# Side-chain replacements in a minibinder against a Paenibacillus DUF3450 protein

The starting design is a 67-residue minibinder that lays two helices against a largely helical site on a DUF3450 domain-containing protein from an unclassified Paenibacillus. All structures and binding outcomes described here come from computation, and none has been measured.

Target sequence: MQQSLERLEGLARGCMKIVNHMHDGNGGASNPELARLKQAVDEVDKQLSGLRAGNGELDSQSIASLKEQIDQIERIAEPLNRQMENSYRQEVGSDTQAYQSLPIDEQREYEEAYHGKIDTMSMDKLKDNLSEMRSVLNGAS

Starting design: MRRRSRKARERQEKRVRDFAEFLKALGDPDDETKEDLRELFEELRRQVPDDPELERELTEIYERAIS

Predicted starting complex, target first:
């Protein structure tokens, strides 16, 4: 039971790191859907920290609440993930010397495609962490 | 002596730092993620070919992440 809470907390902190990186890389508060995602993950992290600090246990009510919060995070993330996958489909990369000789607008297009790939990988990791958290919660039930 | 514009050098350094921060946020990758990281690493390495110190730093960051 206590090892499950440690595992959940580690996974939630991983979610927070990934979401914070995406949020910072995409203009911060100017993306309201990333802000919603960040808030949703932050609430899970706060609940787990509160359980750990209060020497609490994963009772059935807390498990149900955490599962609901994970579901909410996935609902927010799903349309973002589709959006970021479309950005990733653009071809990334070019000759390195030719890259630096490109007009600045074209260099920014490469940077945008590169960040799209980063964001796609970030969403995949978030999805994997949420799936693992759900697995831990199922085992604790 | 290498002659690069200050802006080009700053952009390359920023990309390596951003990659390092991304890898910290990503944590321990599974095998599928390692393949994606390899593609990303190769793309980023192509963008820093005239800076052996930065290329070495990038490679160390990458190899640590996939080990």
């Amino acid at each position: 039971m206590q090892q499950s809470l440690e595992r959940l907390e580690g996974l939630a902190r991983g979610c927070m790191k990934i979401v914070n990186h995406m949020h910072d890389g995409n203009g911060g508060a100017s993306n309201p859907e990333l802000a919603r995602l960040k808030q949703a993950v932050d609430e899970v992290d706060k609940q787990l920290s509160g359980l750990r600090a209060g020497n609490g246990e994963l009772d059935s009510q807390s498990i149900a609440s955490l599962k609901e919060q994970i579901d909410q995070i996935e609902r927010i993330a799903e349309p973002l993930n589709r959006q970021m996958e479309n950005s990733y489909r653009q071809e990334v990369g070019s000759d390195t010397q030719a890259y630096q000789s490109l007009p600045i607008d074209e260099q920014r297009e490469y940077e945008e495609a590169y960040h799209g790939k980063i964001d796609t990988m970030s969403m995949d990791k978030l999805k994997d962490n949420l799936s693992e958290m759900r697995s831990v919660l199922n085992g604790a039930s | 002596m290498r002659r690069r514009s200050r802006k080009a050098r700053e952009r390359q350094e920023k990309r390596v730092r951003d990659f390092a921060e991304f890898l910290k946020a990503l944590g321990d990758p599974d095998d599928e993620t390692k393949e994606d990281l390899r593609e990303l690493f190769e793309e980023l390495r192509r963008q820093v070919p005239d800076d052996p110190e930065l290329e070495r730093e990038l490679t160390e960051i990458y190899e640590r992440a996939i080990s």

On the binder's first helix, Phe22, Ala25 and Leu26 cover a target patch formed by Lys17, Ile18, His21, Ile118, Met121 and Lys125, while Arg11 and Arg15 pair with the target's Glu111. The second helix runs from the target's Met121, past Lys117 and Tyr114, toward Val92 and Thr96. Each variant is made from the running best and compared with it.

## The second helix and its neighbours

The first variant changes threonine 33 to glutamate and arginine 46 to isoleucine. Thr33 grazes the target's Met121, and Arg46 lies against its Thr96, with a backbone hydrogen bond. The variant is predicted to bind more tightly and becomes the running best. Glu33 packs against Met121, Ile46 finds no steady partner, and the binder's Asp18 gains a backbone hydrogen bond to the target's His21. The longer reach at position 33 may help, although the two replacements cannot be separated.

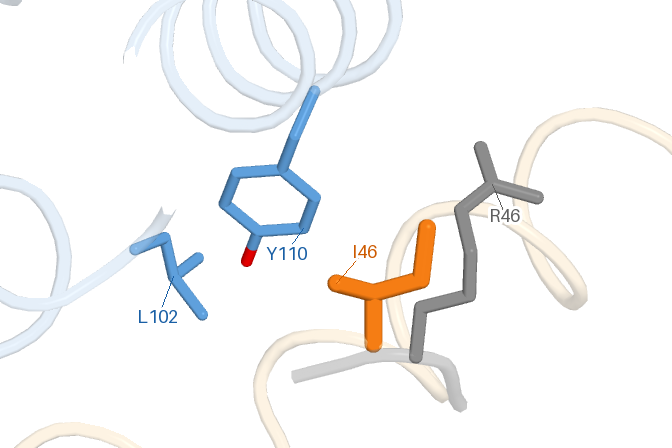
Arginine 46 to isoleucine near target Leu102 and Tyr110, with the old binder laid onto the new pose, the old side chain gray, the new one orange and target residues blue. Dashes in these pictures mark polar contacts in a single prediction; only those that persist from model to model count as bonds in the text.

Next come arginine 15 to isoleucine, lysine 24 to serine and leucine 40 to valine. In the current pose, Arg15 brushes the target's Tyr99 and Tyr114, Lys24 brushes its Lys17, and Leu40 sits against its Tyr114, Lys117 and Ile118. By the model, this variant is far less likely to bind. The pose shifts, Ile15 has no steady contact, and the binder's Gln47 leaves the target's Tyr99. Val40 retains only Lys117, which suggests that valine is too short to fill this site.

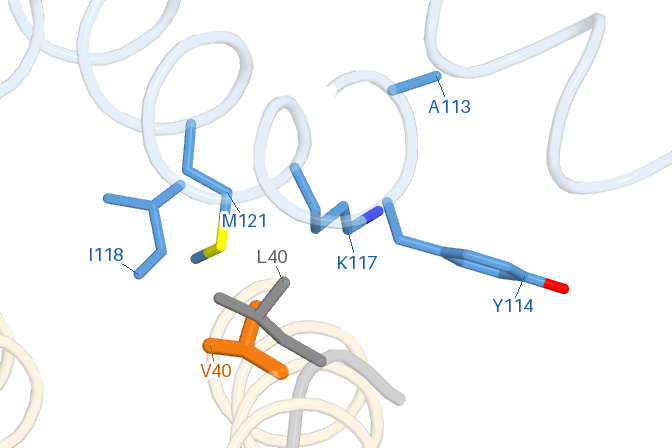
Leucine 40 to valine, beside target Tyr114, Lys117, Ile118 and Met121.

Another variant combines arginine 4 to serine, phenylalanine 19 to leucine and glutamate 43 to arginine. Of the old residues, only Phe19 touches the target, lightly, at Tyr114. Predicted binding is much weaker. Arg43 packs against the target's Tyr110 and Tyr114 and hydrogen-bonds to the former, while Ser4 and Leu19 have no steady contacts. The new contacts do not explain the decline, though losing the ring at position 19 or crowding a charge among the tyrosines could contribute.

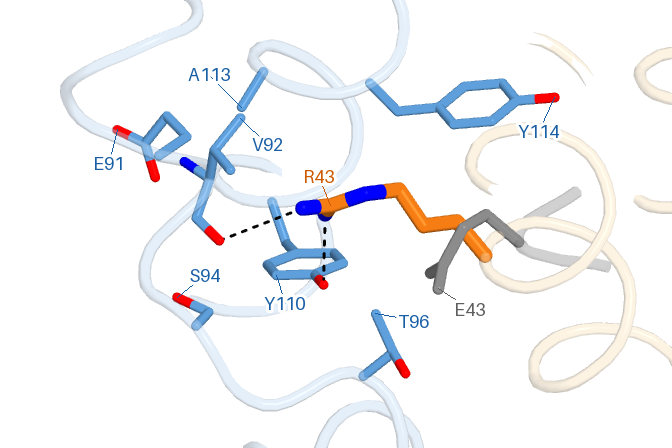
Glutamate 43 to arginine, among target Val92, Tyr110, Ala113 and Tyr114.

The same unpartnered position is then changed alone, glutamate 43 to leucine. The model makes this variant more likely to bind, and it becomes the running best. Leu43 rests on the target's Ala113 and Tyr114. The binder's Ile46 now reaches the target's Tyr110 and its Pro49 reaches Gln100, although Asp18 loses its backbone bond to His21. A nonpolar side chain probably suits this surface of methyl group and aromatic ring better than a carboxylate, which is costly to strip of water.

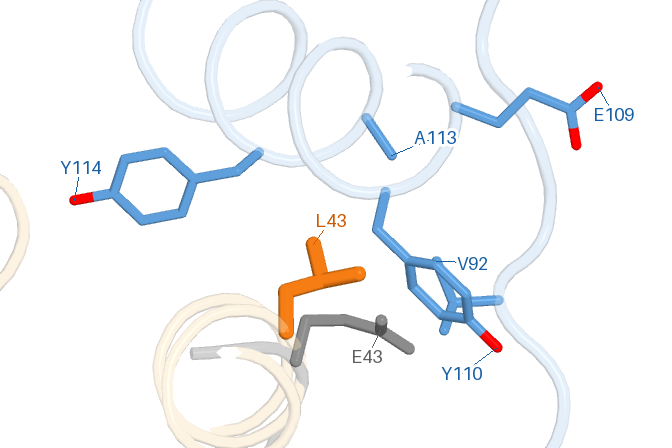
Glutamate 43 to leucine, near target Tyr110, Ala113 and Tyr114.

## The edge near target Lys125, and contacts at Tyr114

Glutamate 32 to arginine reverses the charge of a residue with no steady target contact. Predicted binding is essentially unchanged, and the running best stays. Arg32 is equally unengaged, so its charge probably matters little. The binder's Pro49 slips off the target's Gln100 without evident cost.

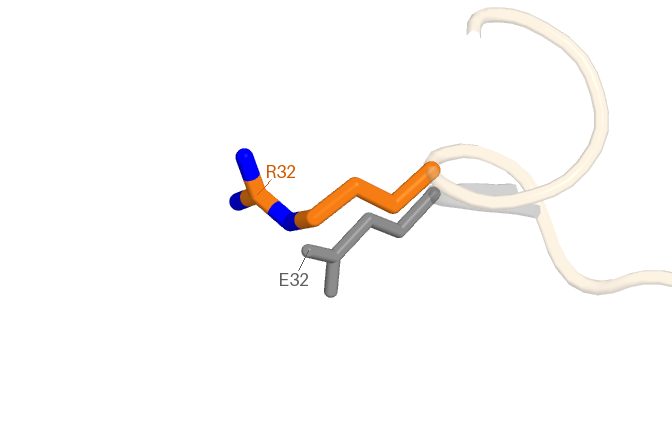
Glutamate 32 to arginine, with no target residue close enough to be drawn.

The following variant carries lysine 24 to arginine, glutamate 33 to aspartate and leucine 44 to aspartate. Lys24 skims the target's Lys17, Glu33 by now forms a salt bridge with its Lys125, and Leu44 lies on its Tyr114. The combination is predicted to bind more weakly. Arg24 has no steady contact, the shorter Asp33 loses the bridge, and Asp44 stays against Tyr114 and hydrogen-bonds to it. The first helix makes some new contacts, but Arg15 parts from the target's Glu111 and Phe22 from its Ile18. Lost salt bridges and a charge in place of a packing leucine are both plausible causes.

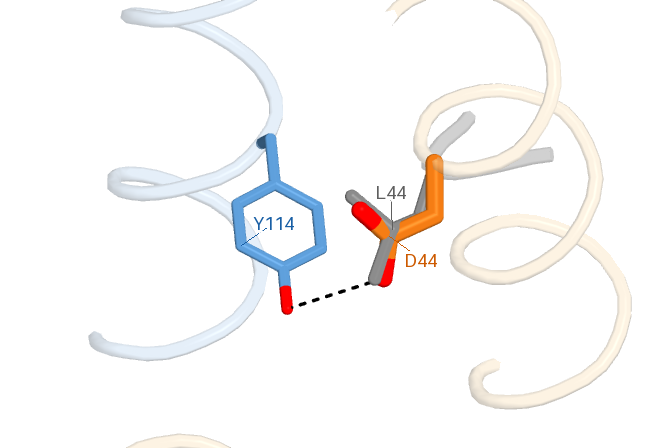
Leucine 44 to aspartate, next to target Tyr114.

In the loop between the helices, aspartate 28 to lysine alters a residue at the very fringe of the target's Lys125. The variant is about as likely to bind, by the model, and is not kept. Lys28 remains just as marginal, presumably too exposed to solvent for the like charges to matter.

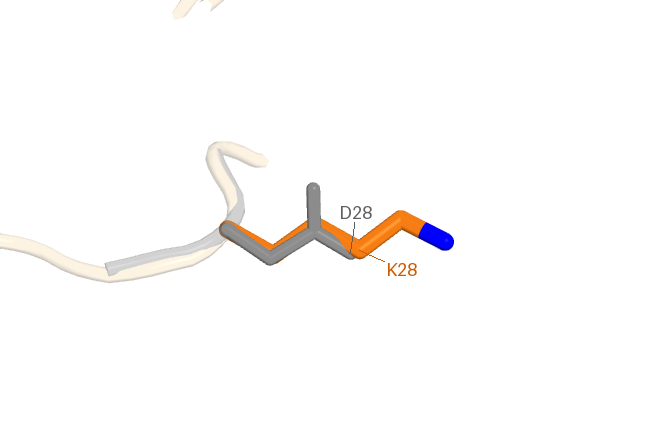
Aspartate 28 to lysine, with no target residue near enough to be shown.

## Around target Tyr99, Tyr110 and Glu111

Three replacements arrive together: arginine 15 to leucine, proline 49 to serine and aspartate 50 to alanine. Arg15 packs against the target's Glu111 and forms a salt bridge with it, Pro49 is modelled here against its Tyr99 and Gln100, and Asp50 has no steady partner. Tighter binding is predicted, and all three are carried forward. Leu15 packs on Glu111 and the target's Tyr114, Ser49 hydrogen-bonds to Gln100, and Ala50 grazes that residue. The binder's Arg11 takes over the bridge to Glu111, despite approaching the target's Arg108, and Asp18 regains its backbone bond to His21. The design may benefit from adding nonpolar packing while still pairing the charge, but no single replacement can be credited.

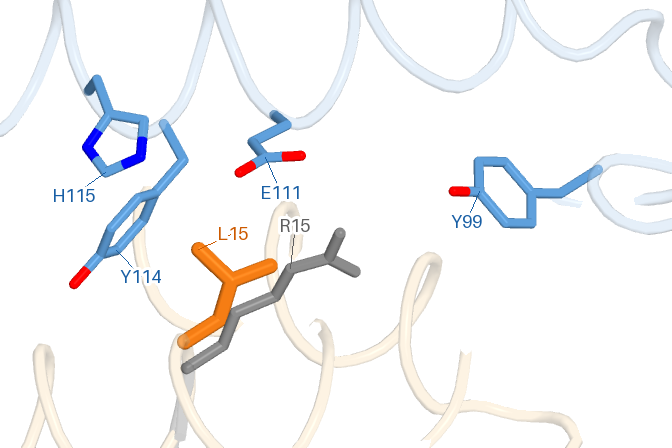
Arginine 15 to leucine, near target Tyr99, Glu111, Tyr114 and His115.

Leucine 26 to isoleucine is paired with isoleucine 46 to valine. Leu26 leans on the target's Lys125, and Ile46 on its Thr96, Tyr99 and Tyr110. The prediction hardly moves, so the running best stands. Ile26 has only slight contact with Lys125, whereas Val46 keeps the same partners and adds the target's Ser94. Either both conservative replacements are tolerated or their effects cancel.

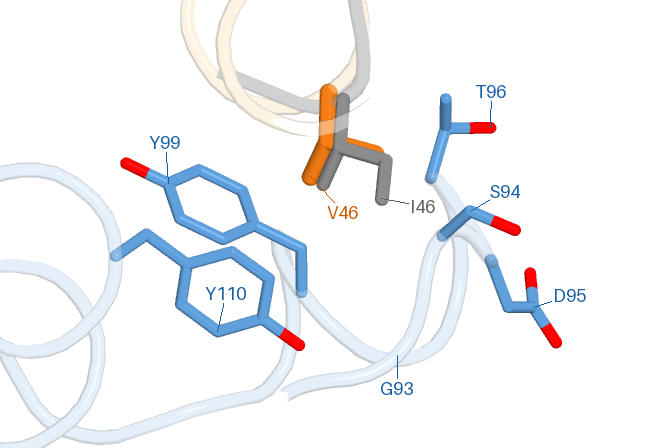
Isoleucine 46 to valine, among target Ser94, Thr96, Tyr99 and Tyr110.

The next variant introduces arginine 2 to serine, glutamate 21 to alanine and glutamine 47 to proline. Arg2 has no steady contact and Glu21 only brushes the target's His21, while Gln47 packs against the target's Tyr99 and Tyr110 and hydrogen-bonds to the backbone of Tyr110 and Glu111. The result is far less likely to bind, by the model. Ser2 and Ala21 engage the target no differently, but Pro47 keeps only Tyr99. The binder's Phe22 and Ala25 gain contacts with His21, while Asp18 and Ser49 lose hydrogen bonds. Proline cannot supply the glutamine's bonds and may distort the helix, making it the likeliest cause.

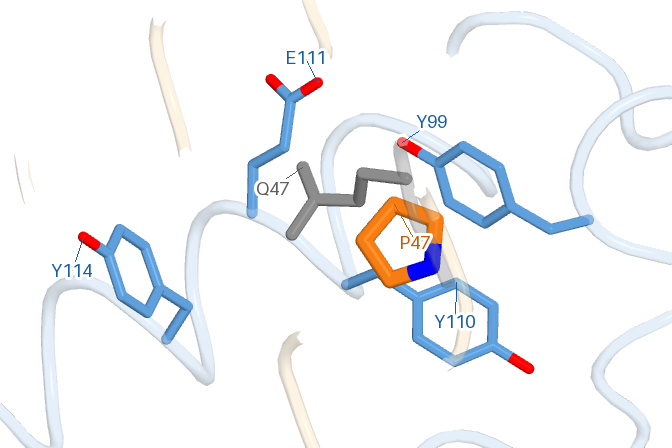
Glutamine 47 to proline, near target Tyr99, Tyr110 and Glu111.

Aspartate 36 to phenylalanine is tried with glutamine 47 to alanine. Asp36 packs against the target's Lys117 and Met121 and forms a salt bridge with the lysine, and Gln47 holds the contacts just described. Again, much weaker binding is predicted. Phe36 keeps the packing without the bridge, and Ala47 touches only the target's Tyr110. Extra packing appears around Lys117 and Met121, but the binder's Asp18 and Ser49 lose their bonds to the target's Tyr114 and Gln100. Since alanine favors helices, missing polar contacts are a likelier explanation here than distortion.

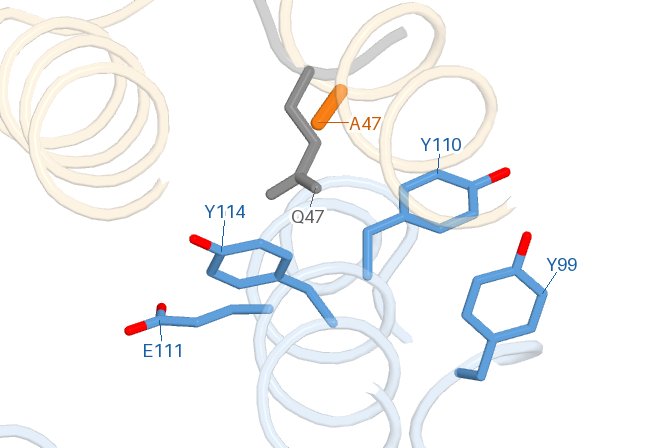
Glutamine 47 to alanine, beside target Tyr99, Tyr110 and Glu111.

## Along the target helix from Tyr110 to Met121

Phenylalanine 19 to tyrosine adds a hydroxyl to a residue that now packs against the target's Tyr114 and shares a backbone hydrogen bond with it. The variant is predicted to bind about equally well and is not adopted. Tyr19 makes the same contacts, so the hydroxyl appears to add nothing.

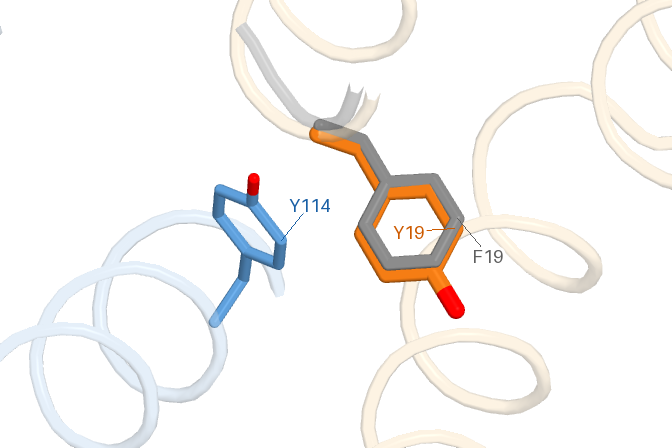
Phenylalanine 19 to tyrosine, next to target Tyr114.

A further variant brings aspartate 36 to glutamate, isoleucine 46 to proline and alanine 50 to proline. Asp36 bridges to the target's Lys117, Ile46 lies against its Thr96, Tyr99 and Tyr110, and Ala50 grazes its Gln100. The model rates it less likely to bind. Glu36 packs but forms no bridge, Pro46 scarcely reaches Tyr110, and Pro50 has no steady contact. The binder's Leu15 also leaves the target's Glu111, and Phe19 loses its backbone bond. Both the missing bridge and a proline within the helix may contribute.

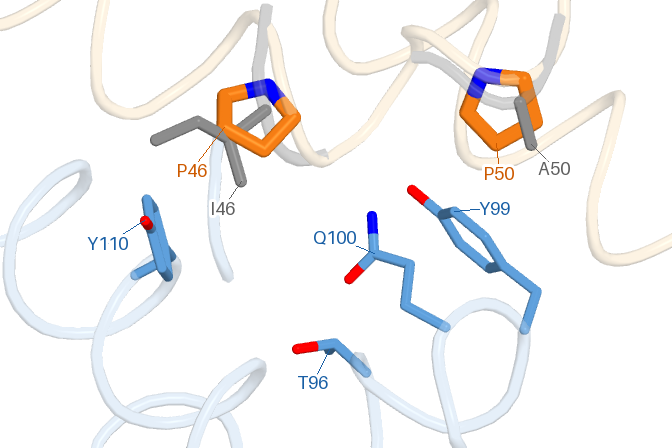
Isoleucine 46 to proline and alanine 50 to proline, near target Thr96, Tyr99, Gln100 and Tyr110.

Phenylalanine 22 to isoleucine and leucine 40 to phenylalanine alter the centre of the interface. Phe22 contacts the target's His21, Ile118 and Met121, and Leu40 its Tyr114, Lys117, Ile118 and Met121. Binding becomes far less likely, by the model. No reliable pose emerges, so new contacts cannot be described. Possibly isoleucine leaves a gap where the ring was, while phenylalanine overfills the leucine's site.

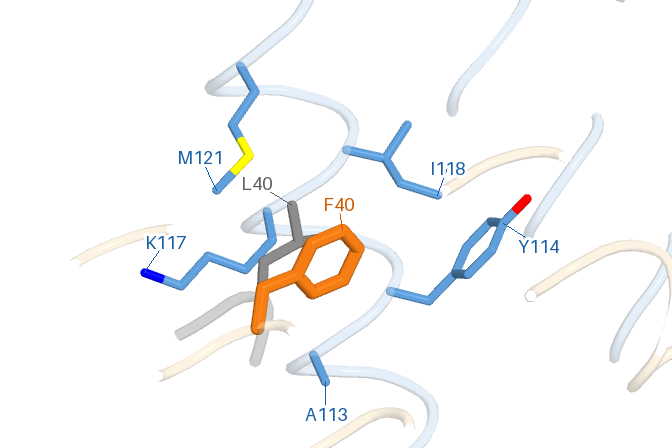
Leucine 40 to phenylalanine, with target Tyr114, Lys117, Ile118 and Met121.

Aspartate 36 to glutamate returns, this time with leucine 43 to glycine. Asp36 has its bridge to the target's Lys117, and Leu43 rests on its Ala113. This pair is predicted to bind more weakly. Glu36 again packs without bridging and now approaches the like charge of the target's Asp124, while Gly43 has no steady contact. The extra methylene seems to misplace the carboxylate, and glycine probably costs both packing and helix stability.

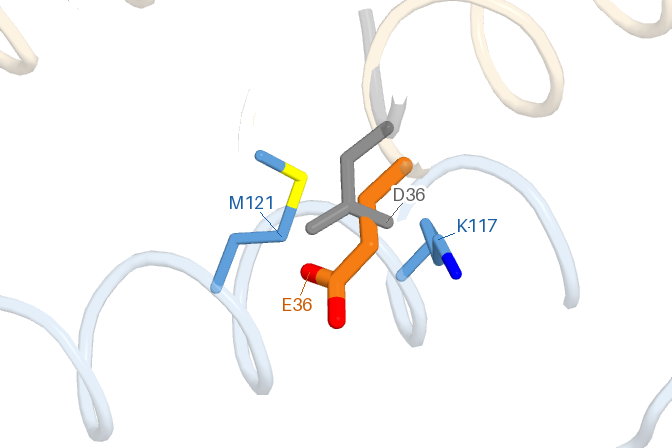
Aspartate 36 to glutamate, beside target Lys117 and Met121.

Leucine 15 to histidine is combined with glutamine 47 to asparagine and alanine 50 to glutamine. Leu15 packs against the target's Glu111 and Tyr114, Gln47 bonds to the backbone of its Tyr110 and Glu111, and Ala50 brushes its Gln100. Predicted binding weakens sharply. His15 keeps the leucine's contacts, adding the target's His115 and a backbone bond to Tyr114. Asn47, however, only skims the target's Gln107 and Tyr110, and Gln50 has no steady partner. The binder's Asp18 loses hydrogen bonds to His21 and Tyr114, and Leu43 leaves Ala113. Asparagine may simply be too short to reach the target's backbone.

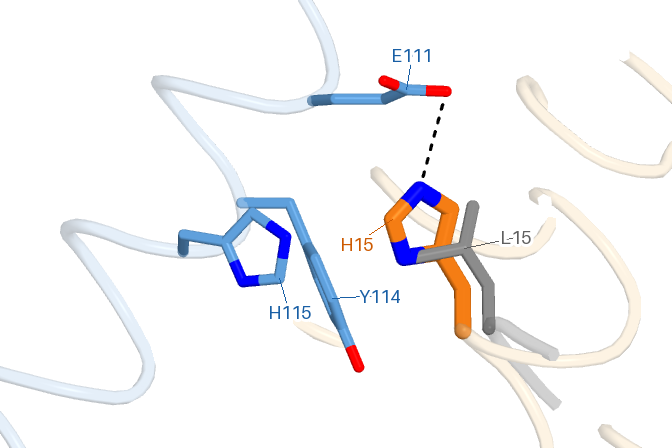
Leucine 15 to histidine, near target Glu111, Tyr114 and His115.

## The resulting interface

The best design overall carries Leu15, Glu33, Leu43, Ile46, Ser49 and Ala50. It is predicted to bind far more tightly than the start, and its interface is modelled with confidence.

Final design: MRRRSRKARERQEKLVRDFAEFLKALGDPDDEEKEDLRELFELLRIQVSADPELERELTEIYERAIS

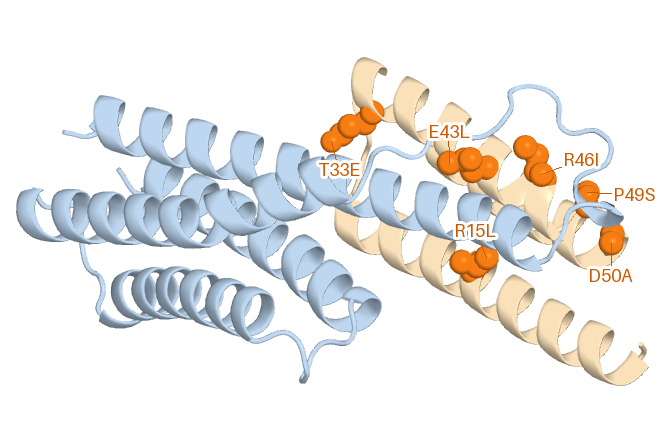
The whole final complex, with the target pale blue, the binder pale orange and the side chains that differ from the start as orange spheres.

The predictions favor a closely fitted nonpolar core, with the binder's Phe22 and Leu40 over the target's Ile118 and Met121, and Leu15, an aromatic residue at 19 and Leu44 around its Tyr114. Leucine at binder position 43, facing the target's Ala113, is the one gain isolated by a single replacement. Isoleucine or valine serves at position 46.

Around that core, the predictions favor polar side chains of the right length. The binder's Gln47 reaches the backbone of the target's Tyr110 and Glu111, and every variant lacking it fares far worse, though each has other changes too. The binder's Glu33 pairs with the target's Lys125, Asp36 and Glu39 with Lys117, and Arg11 with Glu111, while Asp18 bonds to His21 and Tyr114, and Ser49 to Gln100. Charge at binder positions 28 and 32 matters little. Judging mostly from combined replacements, the predictions argue against resizing the core residues, placing charges at 43 or 44, changing the reach of residues 33, 36 and 47, and putting proline or glycine in the second helix.